The starting design was a 68-residue helical minibinder, and modelling found no dependable way for it to sit on its target, a Rho-GAP domain-containing protein from Entamoeba. Every structure and binding outcome here was computed, and nothing was measured.

Target sequence: MSTTLNEIPISTQLVKIIDYIYRKGLDTPCMLLVRGNDKEMMEVKHLLHNGESLCGKKYNVHSLCGLLVSQINSVPPIIPTEFTTQGMSMESRDFCSLLYKKLPTYNFNTFYYILSFLRELLVHSEKNGLTSDQLAQMGVGMFVPQRDPYCSQTTPVTEKYTSFIKDVLDLNLM

Starting binder: EEEEEDEEEAESFIRAARYILRAYARNHRLDSLTVDDLFEELEEKAGESEEDAIFLFLAFRARIRRLR

This is the structural model for those sequences.
């Protein structure tokens, strides 16, 4: 059955944004921690929406990071609520097993690609200054996005899943 | 004349698969020969088109999922 061509395994826009950062920005200080330029973010978003290439264009890396987070939060969560609800009572290794076994293919590919990106940022920590704690905090914002701005503060849920992501980064659980 | 954009997009997907494999290999301490052999196997399956880059990513992802 050759019907899977419409099931693109990961967002083309996500790949283009992360690939740009991989090629030009891994050493950028405070990446993901500071807000980029809103005008640049909207320009890149427009180009990607129209299927245009970022090749040969020069953008502030912080604007690409801001767009990355914005794009991830504009669609359903990478780790859906039924998983995060179930995972509240699970140790990190067990939750990894649950994700490996049950997370839909598209979500898992997206999760693992972003996780791989966070690991690469950590390899460049001498230059970019990012720590596994900071990357875990940014990771929870990407994988388990806050749907209620009034509940975006530190909560038991965000604390649990920040710890999970830090475990995955520090202990190579995936 | 503007085939550079199509080639750039296909290269981006292939690089995405390489980034995933490299990160996985580093975190699981696979030796470089094993990583090169695995990547060559995936590239042989994927070919050079954007669709082949997507296939490479799917094949790599399937192997990760089976490793648990």
């Amino acid at each position: 059955m050759s019907t899977t061509l419409n099931e693109i395994p990961i967002s083309t826009q996500l790949v283009k944004i992360i690939d740009y950062i991989y090629r030009k920005g891994l050493d950028t200080p405070c990446m993901l921690l500071v807000r980029g330029n809103d005008k640049e973010m909207m320009e890149v978003k427009h180009l990607l929406h129209n299927g245009e290439s970022l090749c040969g264009k020069k953008y502030n890396v912080h604007s690409l990071c801001g767009l990355l987070v914005s794009q991830i939060n504009s669609v359903p969560p990478i780790i859906p609520t039924e998983f995060t609800t179930q995972g509240m009572s699970m140790e990190s290794r067990d939750f990894c097993s649950l994700l490996y076994k049950k997370l839909p293919t598209y979500n898992f590919n997206t999760f693992y690609y972003i996780l791989s990106f966070l690991r690469e940022l950590l390899v460049h920590s001498e230059k970019n200054g990012l720590t596994s704690d900071q990357l875990a905090q940014m990771g929870v914002g990407m994988f388990v996005p806050q749907r209620d701005p009034y509940c975006s503060q530190t909560t038991p849920v965000t604390e649990k899943y920040t710890s999970f992501i830090k475990d995955v980064l520090d202990l190579n659980l995936m | 004349e503007e085939e550079e954009e199509d080639e750039e997009e296909a290269e981006s997907f292939i690089r995405a698969a390489r980034y995933i494999l490299r990160a996985y290999a580093r975190n699981h301490r696979l030796d470089s020969l094993t990583v090169d052999d695995l990547f060559e196997e995936l590239e042989e399956k994927a070919g050079e088109s954007e669709e082949d880059a997507i296939f490479l990513f799917l094949a790599f992802r399937a192997r990760i999922r089976r490793l648990r």

Each trial mutated the working design, meaning the best binder so far, and was compared with it.

In trial 1, with E8T and N27S in place, the binder was predicted to underperform the working design. Both mutations shortened polar side chains in helix 1. Neither version had a reliable pose, so contacts could not explain the difference, and the start was kept.

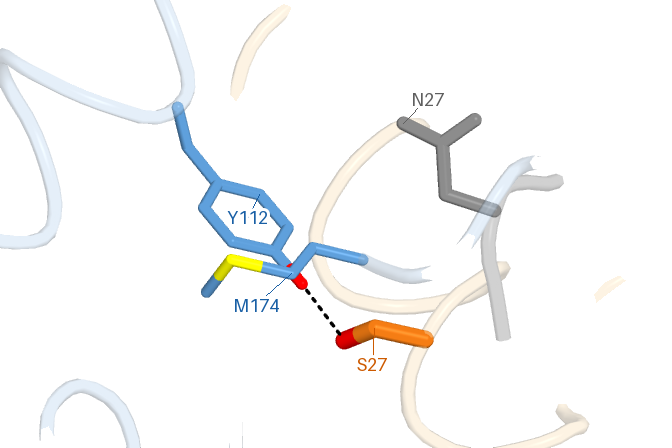
N27S near target Y112 and M174, with the old side chain gray, the new one orange and target residues blue. These views use one predicted model apiece and draw its polar contacts as dashes; the text follows the consensus of the predictions, so the two can differ.

In trial 2, the model suggested that S12K and F13L loosened binding. They added a positive charge and removed an aromatic ring in helix 1, but again no trustworthy pose emerged to show what mattered.

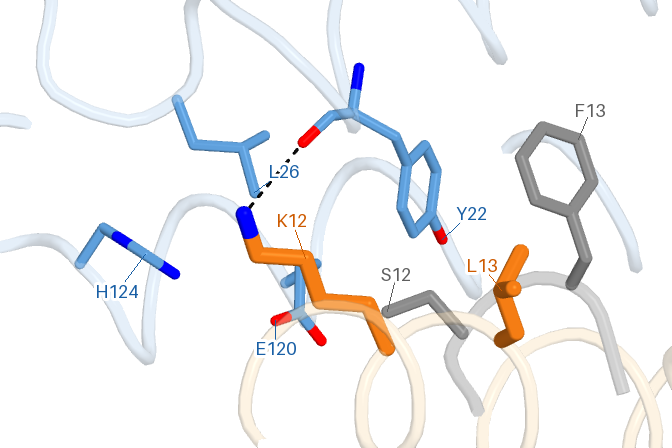
S12K and F13L with target Y22, L26, E120 and H124.

In trial 3, F13Y and Y19R boosted predicted binding, and helix 1 now had a defined place. Binder Y13 packed against target I8, I10 and V15 and hydrogen-bonded to T12 and the I10 backbone, which phenylalanine's side chain cannot do. Binder R19 formed a salt bridge with target D19 and lay against Y22 and Y113. Either mutation could have anchored the helix, and both entered the working design.

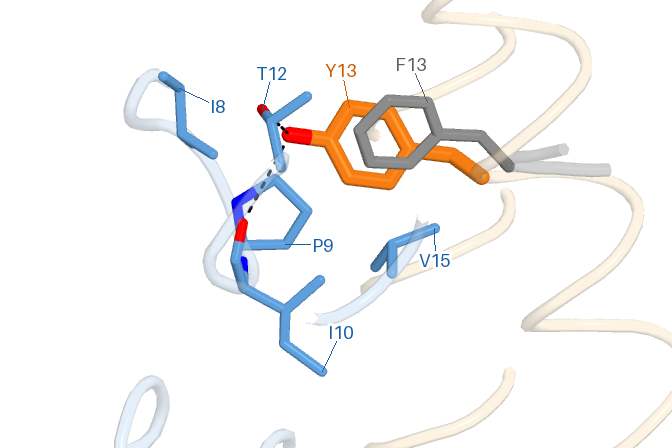
F13Y with target I8, P9, I10, T12 and V15.

Trial 4 evaluated R19P and F55L, and the prediction was strongly unfavorable. The pose became uncertain. Binder F55, in helix 3, had made no lasting target contact, so proline was the likelier cause: it cannot form the salt bridge to target D19, and it disrupts helices.

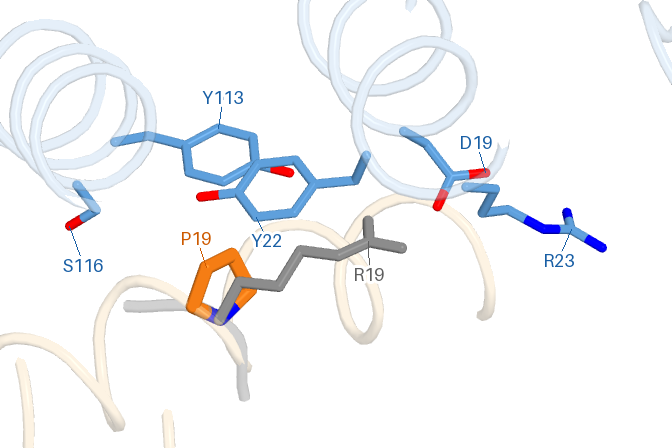
R19P with target D19, Y22, R23, Y113 and S116.

In trial 5, the computed effect of N27S and E51S was highly detrimental, leaving no reliable pose. Binder N27 had rested on target R119 and made a backbone hydrogen bond with N172, while E51, in a loop, only grazed target Y100. Serine may have been too short to hold the end of helix 1.

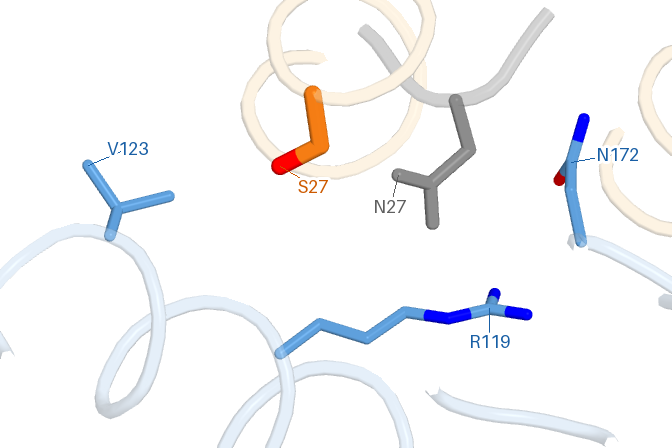
N27S with target R119, V123 and N172.

In trial 6, with R63I and I64R in helix 3, the binder was predicted to outperform the working design by a wide margin. Binder R63 had contacted target E7, whereas I63 packed on target Y112, a suitable aromatic partner for a hydrophobic side chain. Binder I64 had lacked a steady partner, but R64 lay against target Y100 and F108 and hydrogen-bonded to the backbone of L99, Y100 and L103. Arginine suits such a site, with a long stem for packing and a tip that donates bonds to carbonyls.

The pose also shifted. Binder N27 gained hydrogen bonds to target R119 and the N172 backbone, and binder I54 reached target L5. Binder Y13 let go of target I10, and binder E9 left target T12. Both mutations were carried forward, their separate contributions unknown.

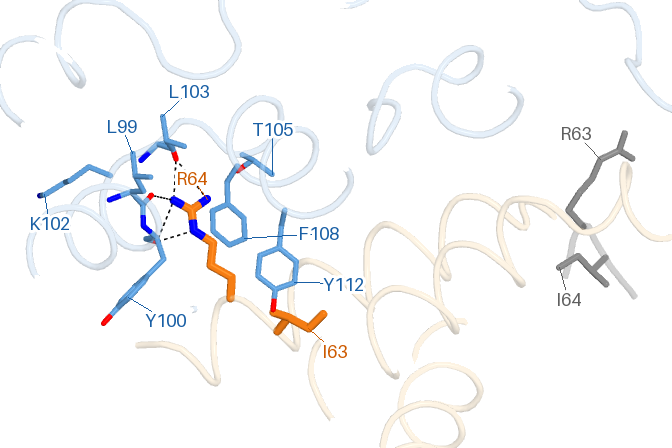
R63I and I64R with target L99, Y100, L103, F108 and Y112.

In trial 7, the modelled complex suggested that E7D and R68A left binding about the same. Binder position 7 had no consistent contact either way. At the binder's C-terminus, alanine only brushed target Y100, where arginine had packed, so that contact appeared dispensable. The working design was retained.

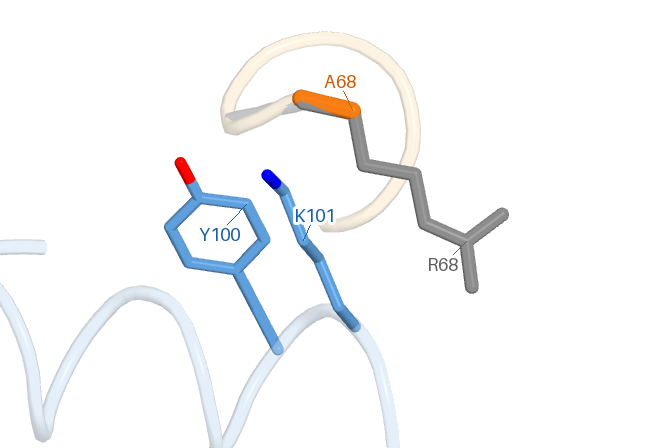
R68A with target Y100 and K101.

In trial 8, S12L and A23Y sharply reduced predicted binding, and no dependable pose remained. Binder S12 had sat against target D19, and binder A23 against target S116. Larger side chains may have crowded these close approaches, and leucine offers little to an acidic neighbor.

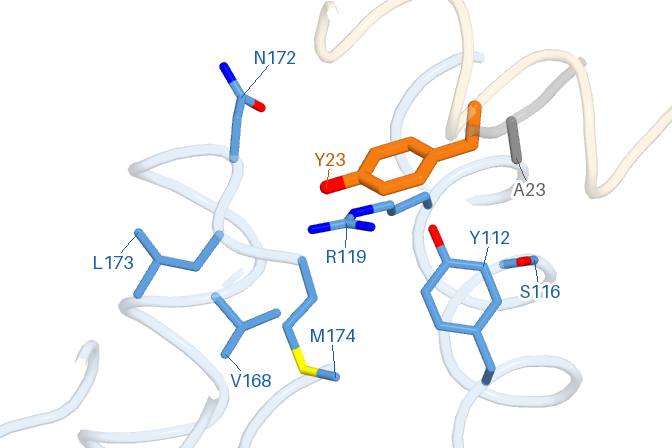
A23Y with target Y112, S116, R119 and N172.

Trial 9 evaluated A23Y with L67N, and the computed verdict was very unfavorable. The pose was again unresolved. Binder L67, in helix 3, had packed among target Y100, F108 and M174, a hydrophobic patch ill suited to asparagine. The repeat cast suspicion on tyrosine at position 23, though it was never tested alone.

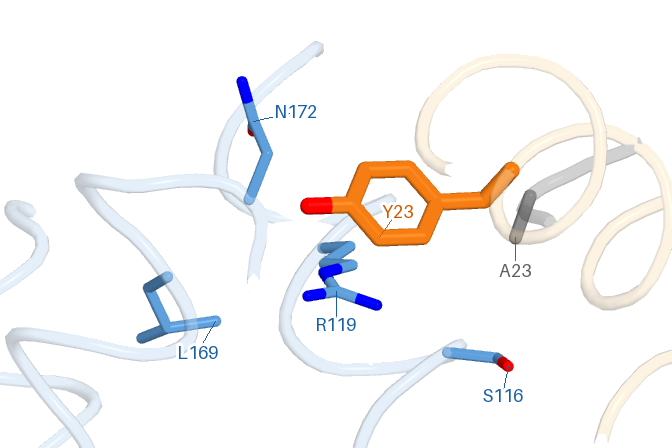
A23Y with target S116, R119, L169 and N172.

In trial 10, the predicted effect of E5P and L67R was severely detrimental. Binder E5, in helix 1, had packed on target C55, but proline merely skimmed S53. Binder R67 still touched target Y100, yet lacked leucine's backbone hydrogen bond to it and its packing on F108 and M174. Charge probably suited this patch poorly. Elsewhere, binder N27 lost its bond to target N172, and binder R68 left Y100.

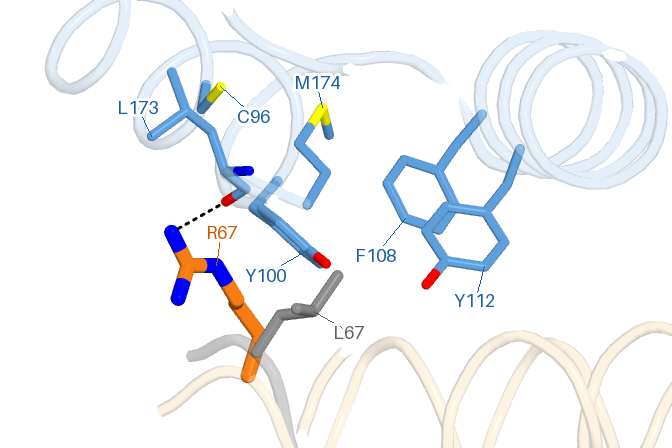
L67R with target Y100, F108, Y112 and M174.

In trial 11, with F60L and L67N, the binder fell far below the working design in the prediction. Binder F60, in helix 3, had spanned target P9, I10, N109 and Y113, while the smaller leucine reached only N109 and Y112. Binder N67 kept just the packing on target Y100. The pose moved, and although binder Y13 gained packing on target T12, binder N27 lost its hydrogen bonds to target R119, N172 and M174. Thinner hydrophobic packing plausibly unseated the binder.

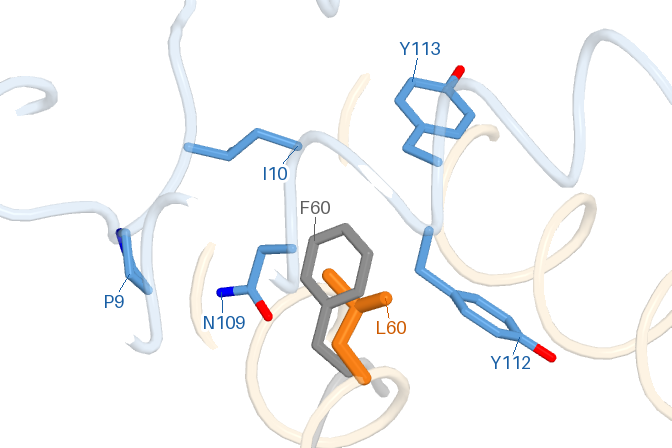
F60L with target P9, I10, N109, Y112 and Y113.

In trial 12, modelling suggested that E9R and A23P greatly loosened binding, with no clear placement left. Binder E9 had touched target S53, and the mutation reversed its charge. Proline, replacing the alanine against target S116, may have distorted helix 1.

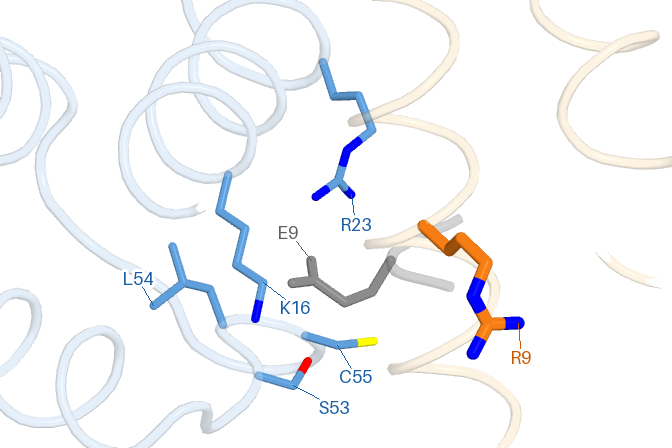
E9R with target K16, R23, S53, L54 and C55.

In trial 13, Y13E and R15Q cut predicted binding steeply, and the pose became unreliable. Binder Y13 had hydrogen-bonded to target T12 and packed on V15, a poor neighbor for glutamate. Binder R15, also in helix 1, had formed a salt bridge with target D19. Glutamine removed possible repulsion from target R23 but could not keep that bridge.

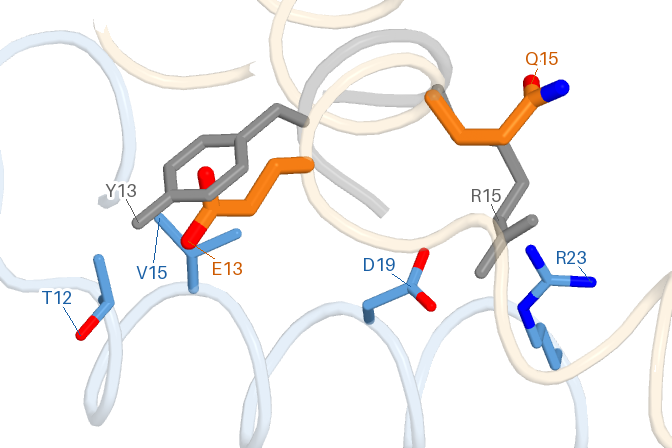
Y13E and R15Q with target T12, V15, D19 and R23.

Trial 14 evaluated R15Y and R64F, and the prediction was heavily unfavorable, with no settled pose. Tyrosine could not replace the charge pairing with target D19. Phenylalanine might have packed on target Y100 and F108, but could not supply arginine's hydrogen bonds to the target backbone. Either loss could explain the result.

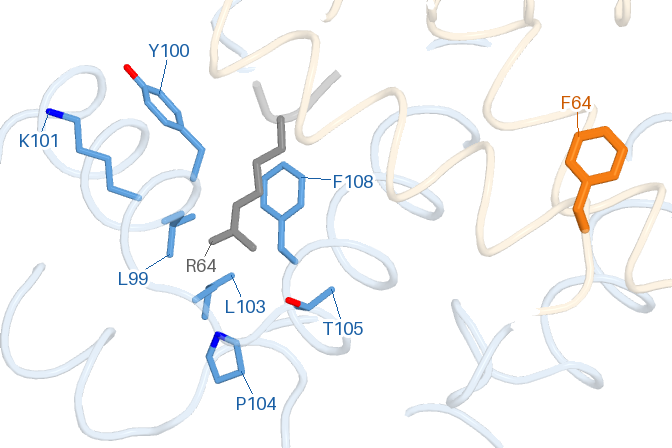
R64F with target L99, Y100, L103 and F108.

In trial 15, the modelled effect of A16S and K45H was markedly detrimental. Binder S16, in helix 1, kept alanine's packing on target Y113 and added a hydrogen bond to it. Position 45, in helix 2, stayed without a steady target contact. These local contacts did not explain the decline, but farther away the binder's A23, N27 and R68 lost interactions with target S116, N172 and Y100, respectively.

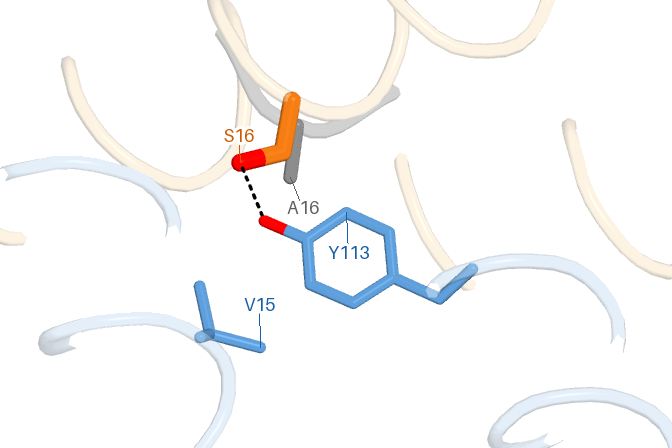
A16S with target V15 and Y113.

In trial 16, with Y13M and I20L in helix 1, the binder was predicted to underperform the working design substantially. Binder M13 packed on target T12 and V15 but lacked tyrosine's hydrogen bond. Binder L20 touched target Y112 as well as isoleucine's partner, Y113. Meanwhile binder A23 left target S116, and binder N27 lost its bond to target N172, suggesting that the helix sat less well.

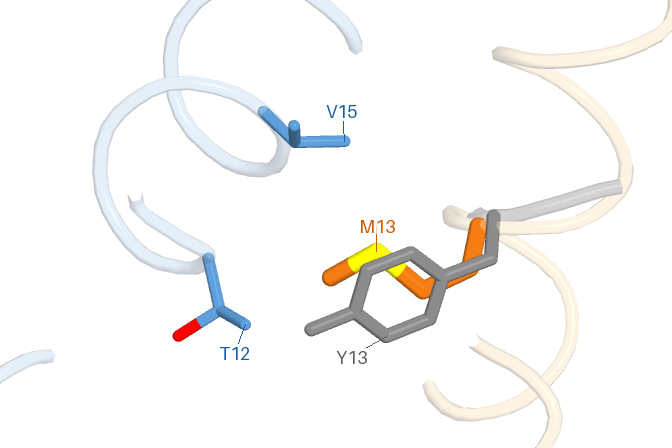
Y13M with target T12 and V15.

The best design overall came from trial 6. It carried F13Y, Y19R, R63I and I64R, had a confidently modelled interface, and was predicted to bind far better than the start.

Final binder: EEEEEDEEEAESYIRAARRILRAYARNHRLDSLTVDDLFEELEEKAGESEEDAIFLFLAFRAIRRRLR

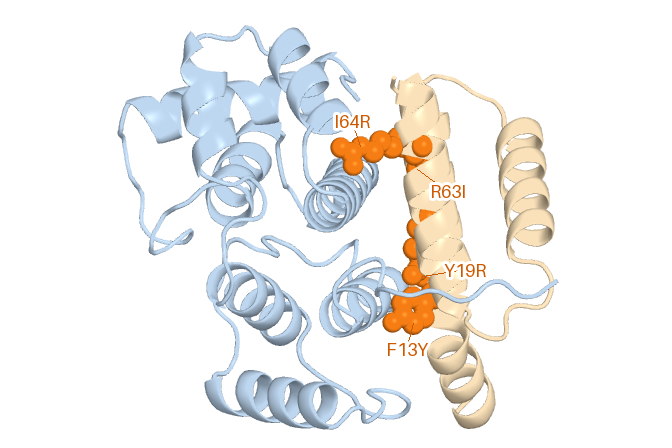
The final complex, with the target pale blue, the binder pale orange and side chains changed from the start as orange spheres.

Because mutations came in pairs, the preferences of single positions remained inferences. In binder helix 1, the predictions favored tyrosine at 13 for target T12 and V15, arginines at 15 and 19 for target D19, and asparagine at 27 for target R119 and the N172 and M174 backbone. They also favored alanines at 16 and 23, against target Y113 and S116, with isoleucine at 20 between them. Binder E8 and R26 added modelled salt bridges to target R23 and E120.

In binder helix 3, the predictions favored hydrophobic packing: phenylalanine at 60 for target P9, I10 and Y113, isoleucine at 63 for target Y112, and leucine at 67 for target Y100, F108 and M174. Among these, they favored arginine at 64, reaching the target backbone around Y100. They weighed against proline in helix 1, bulk at binder position 23, polar or charged residues at 67, and removal of the interface arginines at 15, 19 and 64.